The target was the ribosomal silencing factor RsfS from Clostridia.

Target sequence: MDMKQFDDAVMAVAKKLDEKKARDIVLLDVSKATILAETFIICSGTSPNQVRMLADETERTMAEQGIFKKRLEGYREGRWVVVDFGDVLVHIFHREEREFYDIERLWKNEGNYLNYIGEQPAEN

Starting minibinder sequence: NKEKEKQLKRLKKLLKDLKELLKKMIERYKQGKYPEALKAGIRWITRQIENAEERIEKIEKELKQ

Modelled complex:
Amino acid sequence: MDMKQFDDAVMAVAKKLDEKKARDIVLLDVSKATILAETFIICSGTSPNQVRMLADETERTMAEQGIFKKRLEGYREGRWVVVDFGDVLVHIFHREEREFYDIERLWKNEGNYLNYIGEQPAEN
Amino acid sequence: NKEKEKQLKRLKKLLKDLKELLKKMIERYKQGKYPEALKAGIRWITRQIENAEERIEKIEKELKQ
Repeated sequence: MDMKQFDDAVMAVAKKLDEKKARDIVLLDVSKATILAETFIICSGTSPNQVRMLADETERTMAEQGIFKKRLEGYREGRWVVVDFGDVLVHIFHREEREFYDIERLWKNEGNYLNYIGEQPAEN
Repeated sequence: NKEKEKQLKRLKKLLKDLKELLKKMIERYKQGKYPEALKAGIRWITRQIENAEERIEKIEKELKQ
């Protein structure tokens, strides 16, 4: 019945990523699984340029919420970028790397995730 | 104690899976692909392993009290 609820900042990032054509956006509540973070946001880009652009938009969107990155890793190569905000970690993968490493399966369980689907046009 | 035992089981599985992933990353790093991204990812996964080991040790001590 109820969907997992995430912070407004997390939802704002997810919305921005969707607007910028990120694929397969997943939000994970990892607060009960680890002490390292509260939330992972995971998504894919189709090229290194798009992965870098998605990271830029993530950082900008969080900055608009008053939240500034603590660490940015992997940006230059655009294959696996981690934007670390402390309680929120955003993982942006090139499609090939996401499939190969499948890191989300490490923390994903029943009831702790949301596949983000943006606003849908009129449908069926 | 049942909650702590359930948590311990989850952490041990996570630790095993993290170690398997680390092996895949190191093997690919040795192949020379995406060295900066893989080096950063290896560092991040290693930190997750260390934290899981610390958490497991703490819970095991609590269960022995």

None of these binders was made or tested, and all structures and binding effects are computed predictions.

## Trial 1: Position 44

The substitution Trp44→Phe, in the binder's second helix, was computed to be favorable relative to the starting design. Both rings lay against target Phe40, Leu89, His91 and Trp107, and binder Ala37 gained contact with target Trp80. The smaller ring probably fitted this largely hydrophobic pocket more comfortably. The variant became the template, the best design so far and the basis for comparison.

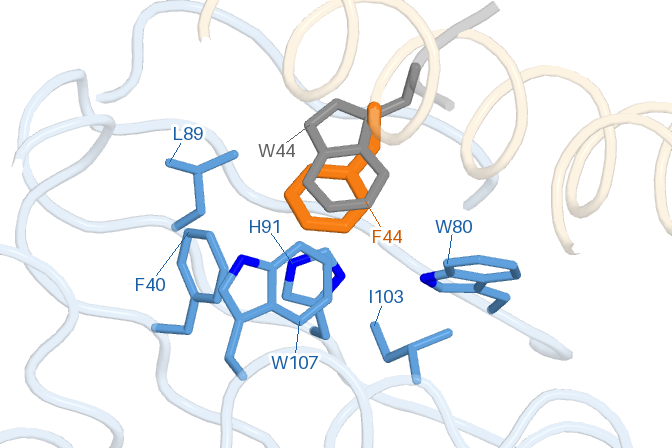
Trp44→Phe, with the old side chain in gray, the new one in orange, and target residues including Phe40, Leu89, His91 and Trp107 in blue. Each close-up shows one of several predicted models, with close polar atoms joined by dashes; the text goes by what most predictions agree on, which may be fewer bonds.

## Trial 2: Position 7

In the first helix, Gln7→Lys was computed to be neutral. Neither side chain held a lasting contact with the target in this comparison, so the added charge apparently had no partner. The template was retained.

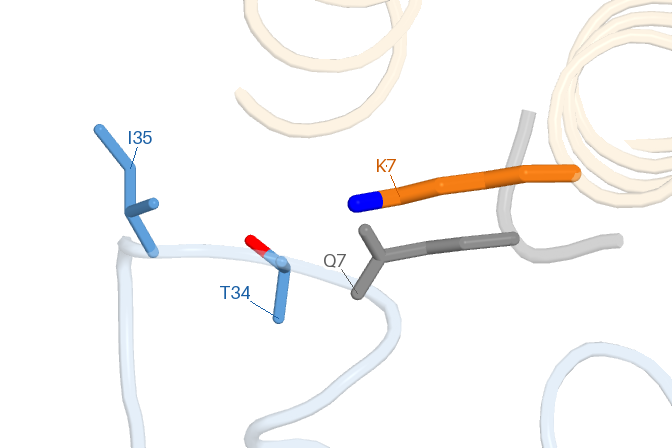
Gln7→Lys, shown with target Thr34 and Ile35.

## Trial 3: Position 51

A favorable result was computed for Asn51→Ser in the second helix. Asparagine had simply rested against target Leu36. Serine kept that contact and added hydrogen bonds to target Thr34 and the backbone of Ile35, while binder Arg47 gained a salt bridge to target Glu73. The short side chain seemed to place its hydroxyl at a good distance from the target loop, and it was carried forward.

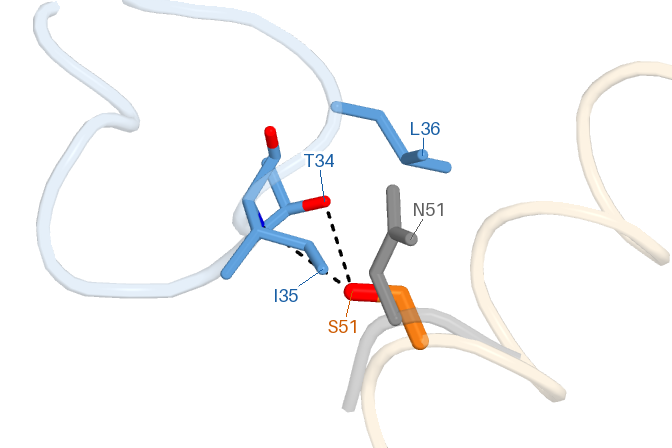
Asn51→Ser beside target Thr34, Ile35 and Leu36.

## Trial 4: Position 48

Gln48→Glu, one helical turn away, was computed to be favorable and entered the template. Both residues hydrogen-bonded to target Thr34 and lay against Trp107, but glutamate also packed against Thr34. A carboxylate is a stronger hydrogen-bond acceptor than an amide, which may have tightened an existing interaction with almost no change in shape.

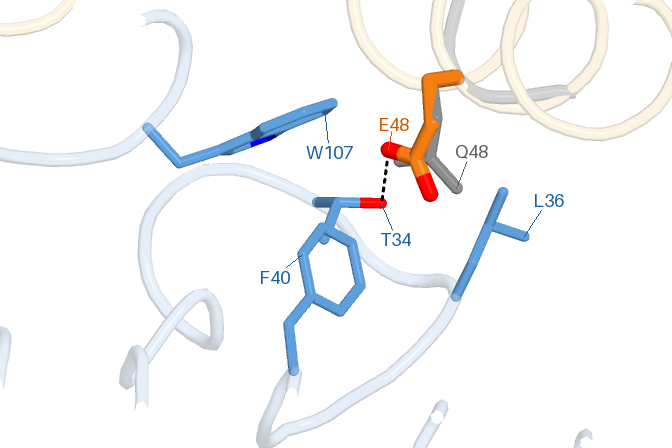
Gln48→Glu among target Thr34, Leu36, Phe40 and Trp107.

## Trial 5: Positions 43, 44, 48 and 54

Together, the second-helix substitutions Arg43→Met, Phe44→Leu, Glu48→Arg and Glu54→Asp were computed to be strongly unfavorable. The variant could not be placed reliably on the target and was discarded. In the template, Arg43 had paired with target Glu73, Phe44 had filled the hydrophobic pocket, and Glu48 had bonded to target Thr34, whereas Glu54 only grazed target Ile35. Removing a salt bridge and an aromatic ring while reversing a charge plausibly undid the center of the interface, although no single substitution could be blamed.

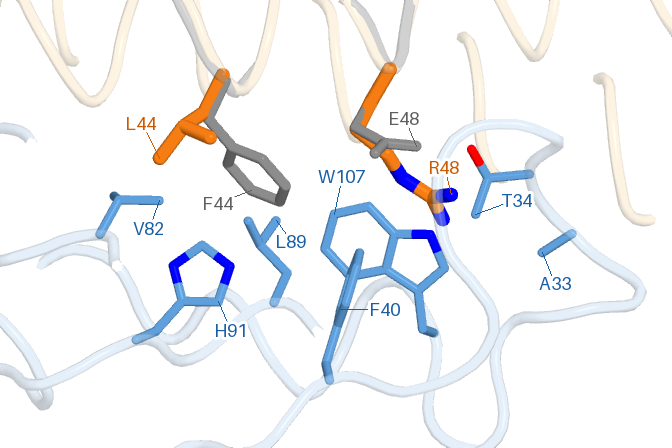
Phe44→Leu and Glu48→Arg laid onto the template's pose, with target residues including Thr34, Phe40 and Trp107.

## Trial 6: Position 36

In the loop between the binder's helices, Glu36→Ser was computed to be unfavorable. Serine kept the backbone hydrogen bond and packing with target Glu77 and removed a close approach of negative charges. However, contact with target Arg76 disappeared, as did the links from binder Gln7, Ala37 and Arg47 to target Lys32, Arg79 and Glu73, respectively. These scattered losses suggested a shift of the binder that outweighed any electrostatic relief. Glu36 stayed.

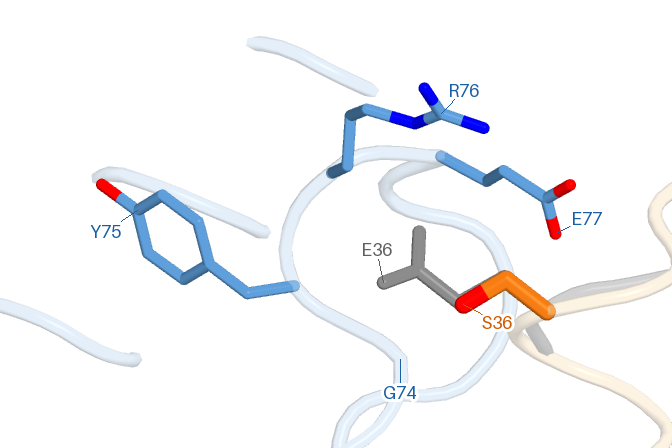
Glu36→Ser near target Gly74, Tyr75, Arg76 and Glu77.

## Trial 7: Positions 17, 28, 40 and 55

Asp17→Asn and Arg28→Tyr in the first helix, combined with Ala40→Val and Arg55→Met in the second, were computed to be favorable. Binder Asn17 still lay against target Leu106, and Tyr28 kept contact with target Phe100 while giving up arginine's salt bridge to Glu97. Valine reached target Trp80 and Val82 as well as Glu73. Methionine exchanged a hydrogen bond to the backbone of target Lys32 for packing along Ala33, Thr34 and Ile35.

Binder Ala37 and Glu48 lost their packing against target Trp80 and Thr34, respectively. The added nonpolar contact may have more than repaid these losses, but individual contributions were not separated. All four substitutions were carried forward.

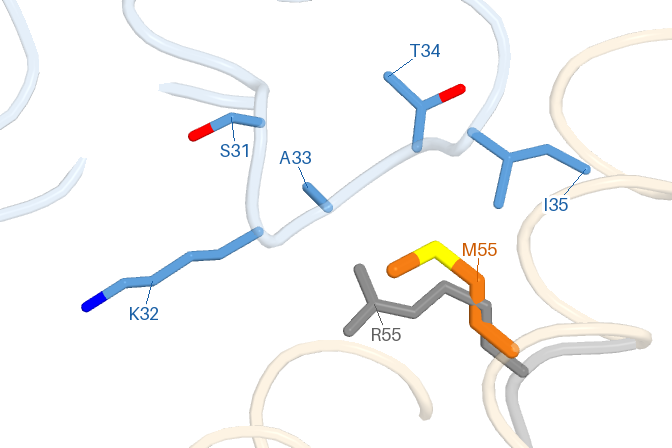
Arg55→Met alongside target residues Ser31 to Ile35.

## Trial 8: Positions 10, 24, 36 and 47

No appreciable change was computed for the combination of Arg10→His, Lys24→Tyr, Glu36→Asp and Arg47→Gln. In the first helix, position 10 remained at the fringe of the interface and position 24 remained against target Phe100. In the loop, aspartate stayed beside target Glu77 but lost the hydrogen bond to its backbone. In the second helix, Gln47 gave up both attraction to target Glu73 and repulsion from Arg71, effects that may have canceled. The template stood.

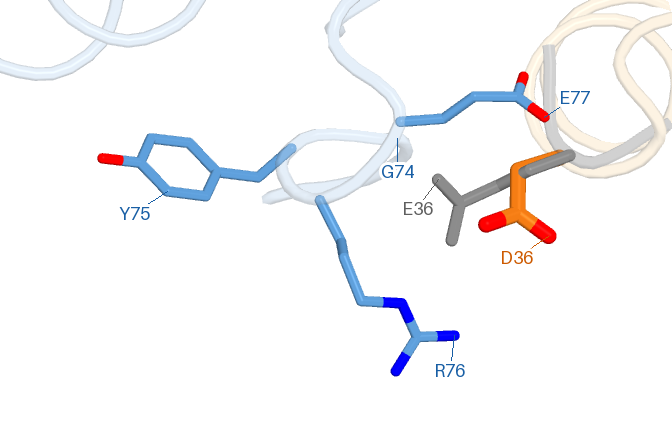
Glu36→Asp with target residues Gly74 to Glu77.

## Trial 9: Position 21

Leu21→Asp, in the first helix, was computed to be neutral and was not adopted. Leucine had only brushed target Tyr101, Ile103 and Leu106, whereas aspartate formed a salt bridge with target Arg105. Charged groups must shed some water to pair, and aspartate is a poorer helix former than leucine, so these costs may have absorbed the gain.

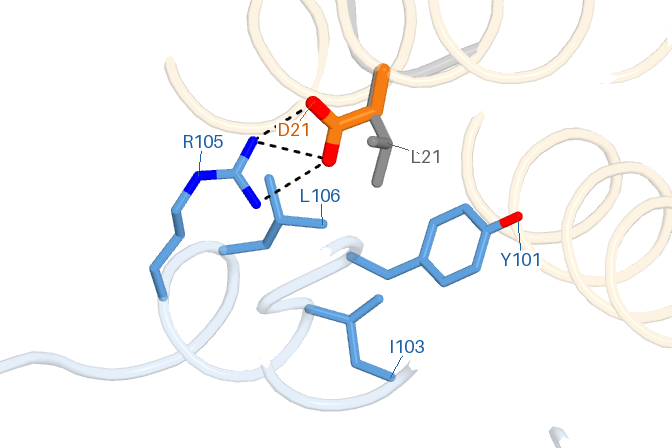
Leu21→Asp among target Tyr101, Ile103, Arg105 and Leu106.

## Trial 10: Positions 5, 21, 37 and 38

The computed outcome of Glu5→Arg, Leu21→Asp, Ala37→Ser and Leu38→Val was favorable. Position 5, in the first helix, had no persistent target contact in either form, and Asp21 again paired with target Arg105. In the loop, Ser37 traded alanine's contacts with target Glu77 and Arg79 for packing and a hydrogen bond with target Tyr101. Val38, at the start of the second helix, bonded through its backbone to the same tyrosine, against which leucine had only packed.

Nearby, binder Glu36 left the like charge of target Glu77 and paired with Arg79. Binder Tyr34 reached target Glu97, while binder Val40 lost contact with target Glu73. Because Asp21 alone had been neutral, the reorganized loop contacts were a likely, though unproven, source of the gain. All four substitutions joined the template.

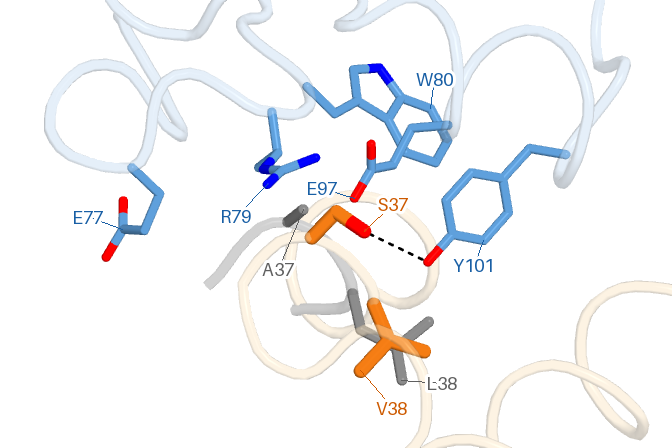
Ala37→Ser and Leu38→Val with target Glu77, Arg79, Trp80, Glu97 and Tyr101.

## Trial 11: Position 48

The charge reversal Glu48→Lys was computed to be unfavorable. Lysine stayed against target Trp107 and found a salt bridge to target Glu38, but lost the hydrogen bond to Thr34. Binder Gln7, Leu11 and Leu14 also exchanged contacts with target Lys32, Ala33 and Leu106 for others with Thr34 or Ile35. The new ion pair apparently could not compensate for disturbing this arrangement, and Glu48 was kept.

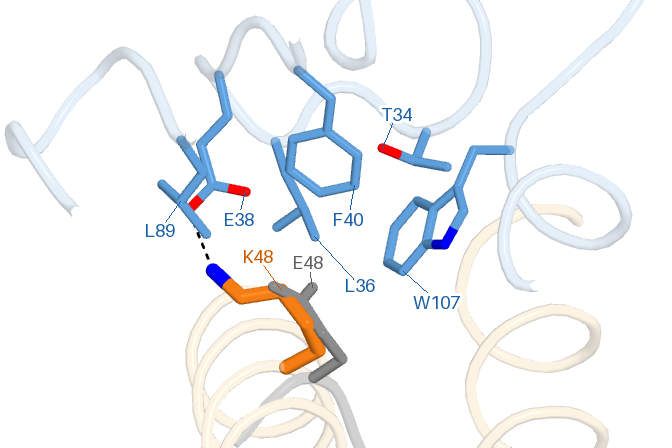
Glu48→Lys with target residues including Thr34, Glu38 and Trp107.

## Trial 12: Position 18

Leu18→Pro, in the middle of the first helix, was computed to be strongly unfavorable. Both residues made only glancing contact with target Leu106 and Trp107, yet binder Gln7, Leu11 and Leu14 lost their respective contacts with target Lys32, Ala33 and Leu106. Proline lacks the amide hydrogen needed for helical hydrogen bonding, so it probably distorted the helix that presented these residues. The template kept its leucine.

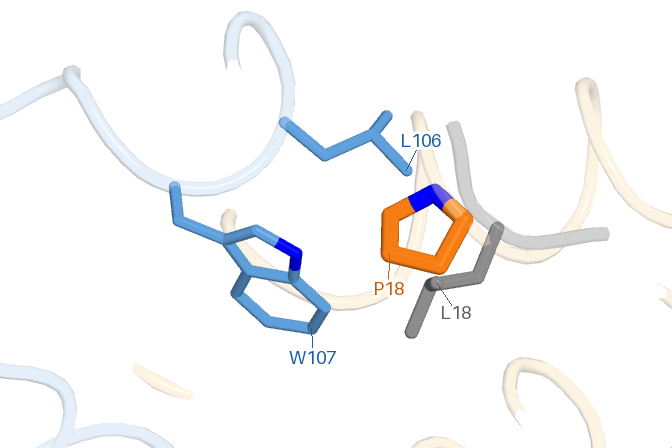
Leu18→Pro beside target Leu106 and Trp107.

## Trial 13: Positions 28, 43, 44 and 48

For Tyr28→Arg, Arg43→Ile, Phe44→Tyr and Glu48→Lys together, the computed effect was strongly unfavorable. No dependable bound arrangement emerged, and the set was rejected. Isoleucine could not reproduce the salt bridge to target Glu73, and tyrosine would bring a hydroxyl into the largely nonpolar pocket around binder Phe44. Lys48 had already been unfavorable alone, but the larger loss here suggested that the other substitutions added to the damage.

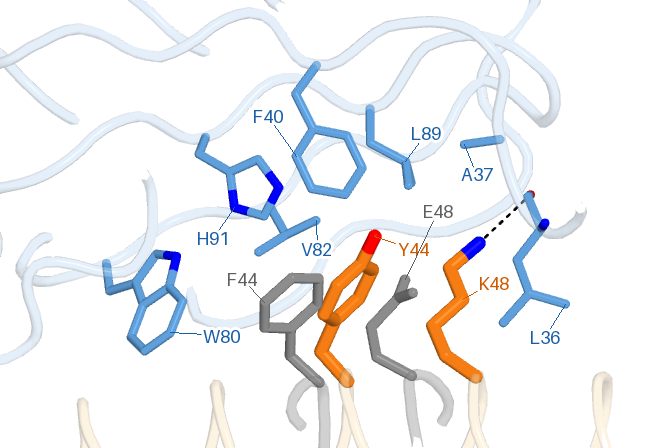
Phe44→Tyr and Glu48→Lys with target residues including Phe40, Trp80, Leu89 and His91.

## Trial 14: Position 36

The loop substitution Glu36→Asn was computed to be neutral, leaving the template unchanged. Asparagine remained against target Glu77 but lost the packing and salt bridge with Arg79, so that ion pair appeared dispensable. Serine had fared worse on an earlier template, which hinted that side-chain size mattered more here than charge.

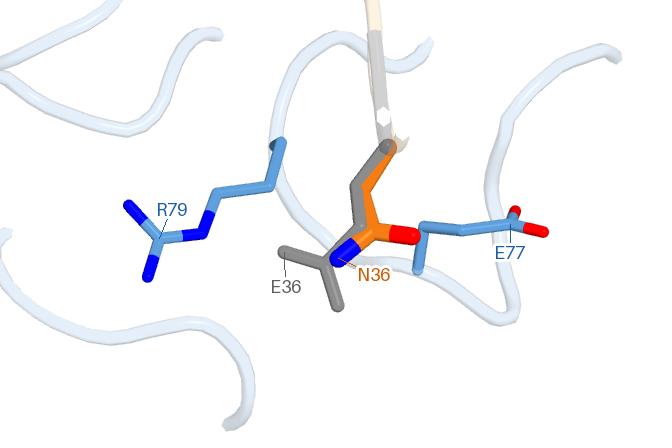
Glu36→Asn near target Glu77 and Arg79.

## Trial 15: Position 37

At the next loop position, Ser37→Lys was computed to be unfavorable. Lysine formed a salt bridge to target Glu97 and a backbone hydrogen bond to Glu77, but abandoned Tyr101 and brought positive charge close to Arg79. Binder Val40 gained packing, whereas Tyr34 lost target Glu97 and Phe100 and binder Glu36 lost its salt bridge. The small hydroxyl side chain seemed better suited to this junction and was retained.

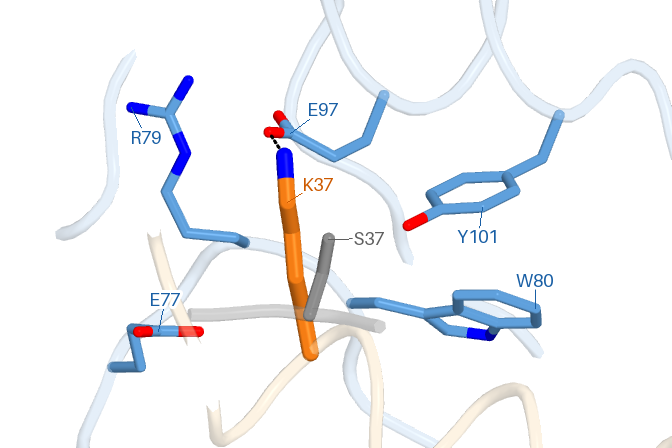
Ser37→Lys among target Glu77, Arg79, Trp80, Glu97 and Tyr101.

## Trial 16: Positions 36, 37, 44 and 48

A variant carrying Glu36→Asp, Ser37→Thr, Phe44→Tyr and Glu48→Ile was computed to be strongly unfavorable and was set aside. Its position on the target was too uncertain for new contacts to be assigned. The loop substitutions were chemically conservative, but isoleucine could not supply glutamate's hydrogen bond to target Thr34, and tyrosine again added polarity at the pocket position. As in trials 5 and 13, positions 44 and 48 had changed together, which implicated the pair without isolating either.

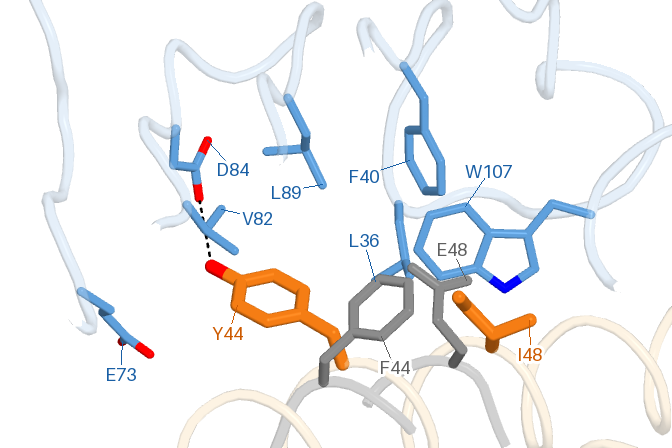
Phe44→Tyr and Glu48→Ile with target residues including Leu36, Phe40, Leu89 and Trp107.

## Trial 17: Position 28

Late in the first helix, Tyr28→Asn was computed to make little difference. Asparagine lay against target Phe100 as tyrosine had, suggesting that this contact did not require an aromatic partner. Tyr28 remained in the template.

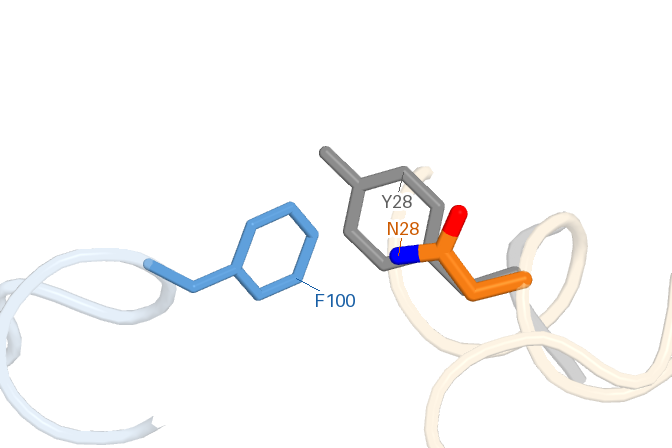
Tyr28→Asn beside target Phe100.

## Trial 18: Position 34

A neutral result was computed for Tyr34→Met in the loop. Methionine preserved the packing against target Glu97 and Phe100, and binder Lys33 also reached Phe100. A flexible nonpolar chain apparently served as well as the ring, and the template was not altered.

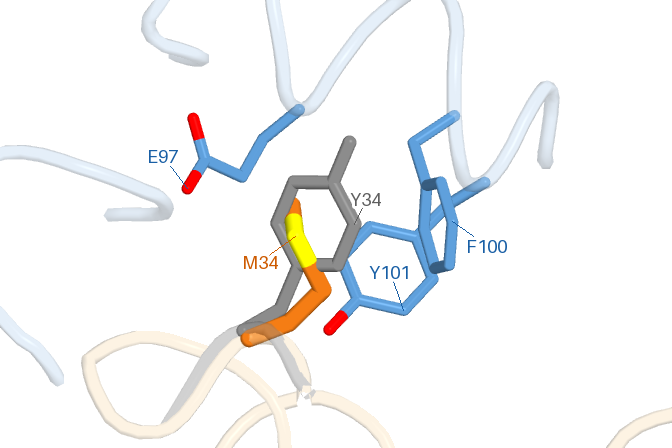
Tyr34→Met with target Glu97, Phe100 and Tyr101.

## Trial 19: Position 47

Arg47→His, in the second helix, was computed to be neutral and was not carried forward. Histidine merely grazed target Leu36, losing both the salt bridge to Glu73 and the proximity to positively charged Arg71. As with glutamine in trial 8, the lost attraction and the relieved repulsion may have balanced.

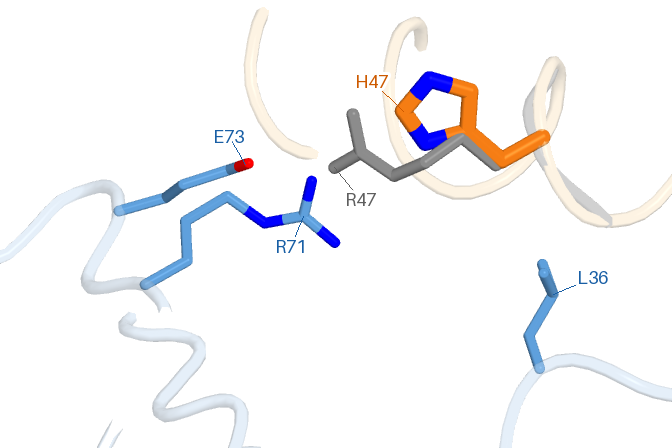
Arg47→His near target Leu36, Arg71 and Glu73.

## The final design

The best design was the template established in trial 10, which was computed to be far more favorable than the start and had a confidently predicted interface. It carried Glu5→Arg, Asp17→Asn, Leu21→Asp, Arg28→Tyr, Ala37→Ser, Leu38→Val, Ala40→Val, Trp44→Phe, Gln48→Glu, Asn51→Ser and Arg55→Met.

Final sequence: NKEKRKQLKRLKKLLKNLKEDLKKMIEYYKQGKYPESVKVGIRFITREIESAEEMIEKIEKELKQ

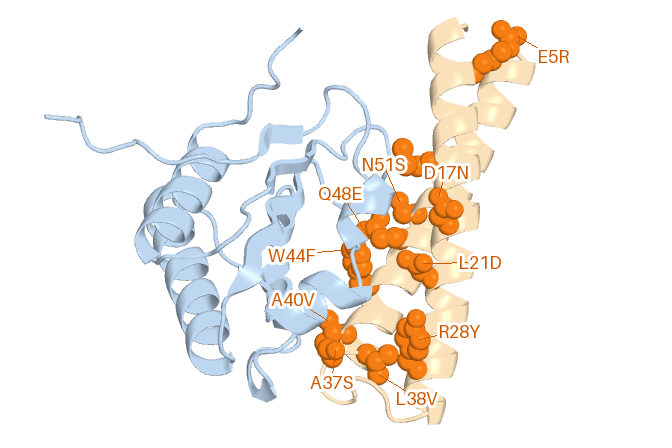
The final complex, with the target in pale blue, the binder in pale orange and side chains that differ from the start as orange spheres.

## What the predictions favored

The predictions favored an interface centered on the binder's second helix. Phenylalanine was preferred to tryptophan at position 44, in the pocket formed by target Phe40, Trp80, Leu89, His91, Ile103 and Trp107. Glutamate at 48 and serine at 51 supplied hydrogen bonds to the target loop around Thr34. Each of these choices was supported by a single substitution. Nonpolar valine at 40 and methionine at 55 were supported only as part of a group.

Around the binder's loop, the preferred arrangement had serine at 37 and the backbone of residue 38 bonded to target Tyr101. The first helix laid Leu14 against target Leu106 and Trp107, and Met25 against target Trp80 and Tyr101, although neither binder residue was varied. Binder positions 21, 28, 34 and 47 tolerated quite different side chains.

The predictions argued against proline within the first helix, lysine at 37 or 48, serine at 36, and combinations that replaced both Phe44 and Glu48. A new salt bridge was not enough to improve predicted binding at position 21, 37 or 48. Close nonpolar fit and well-placed hydrogen bonds were the better guides.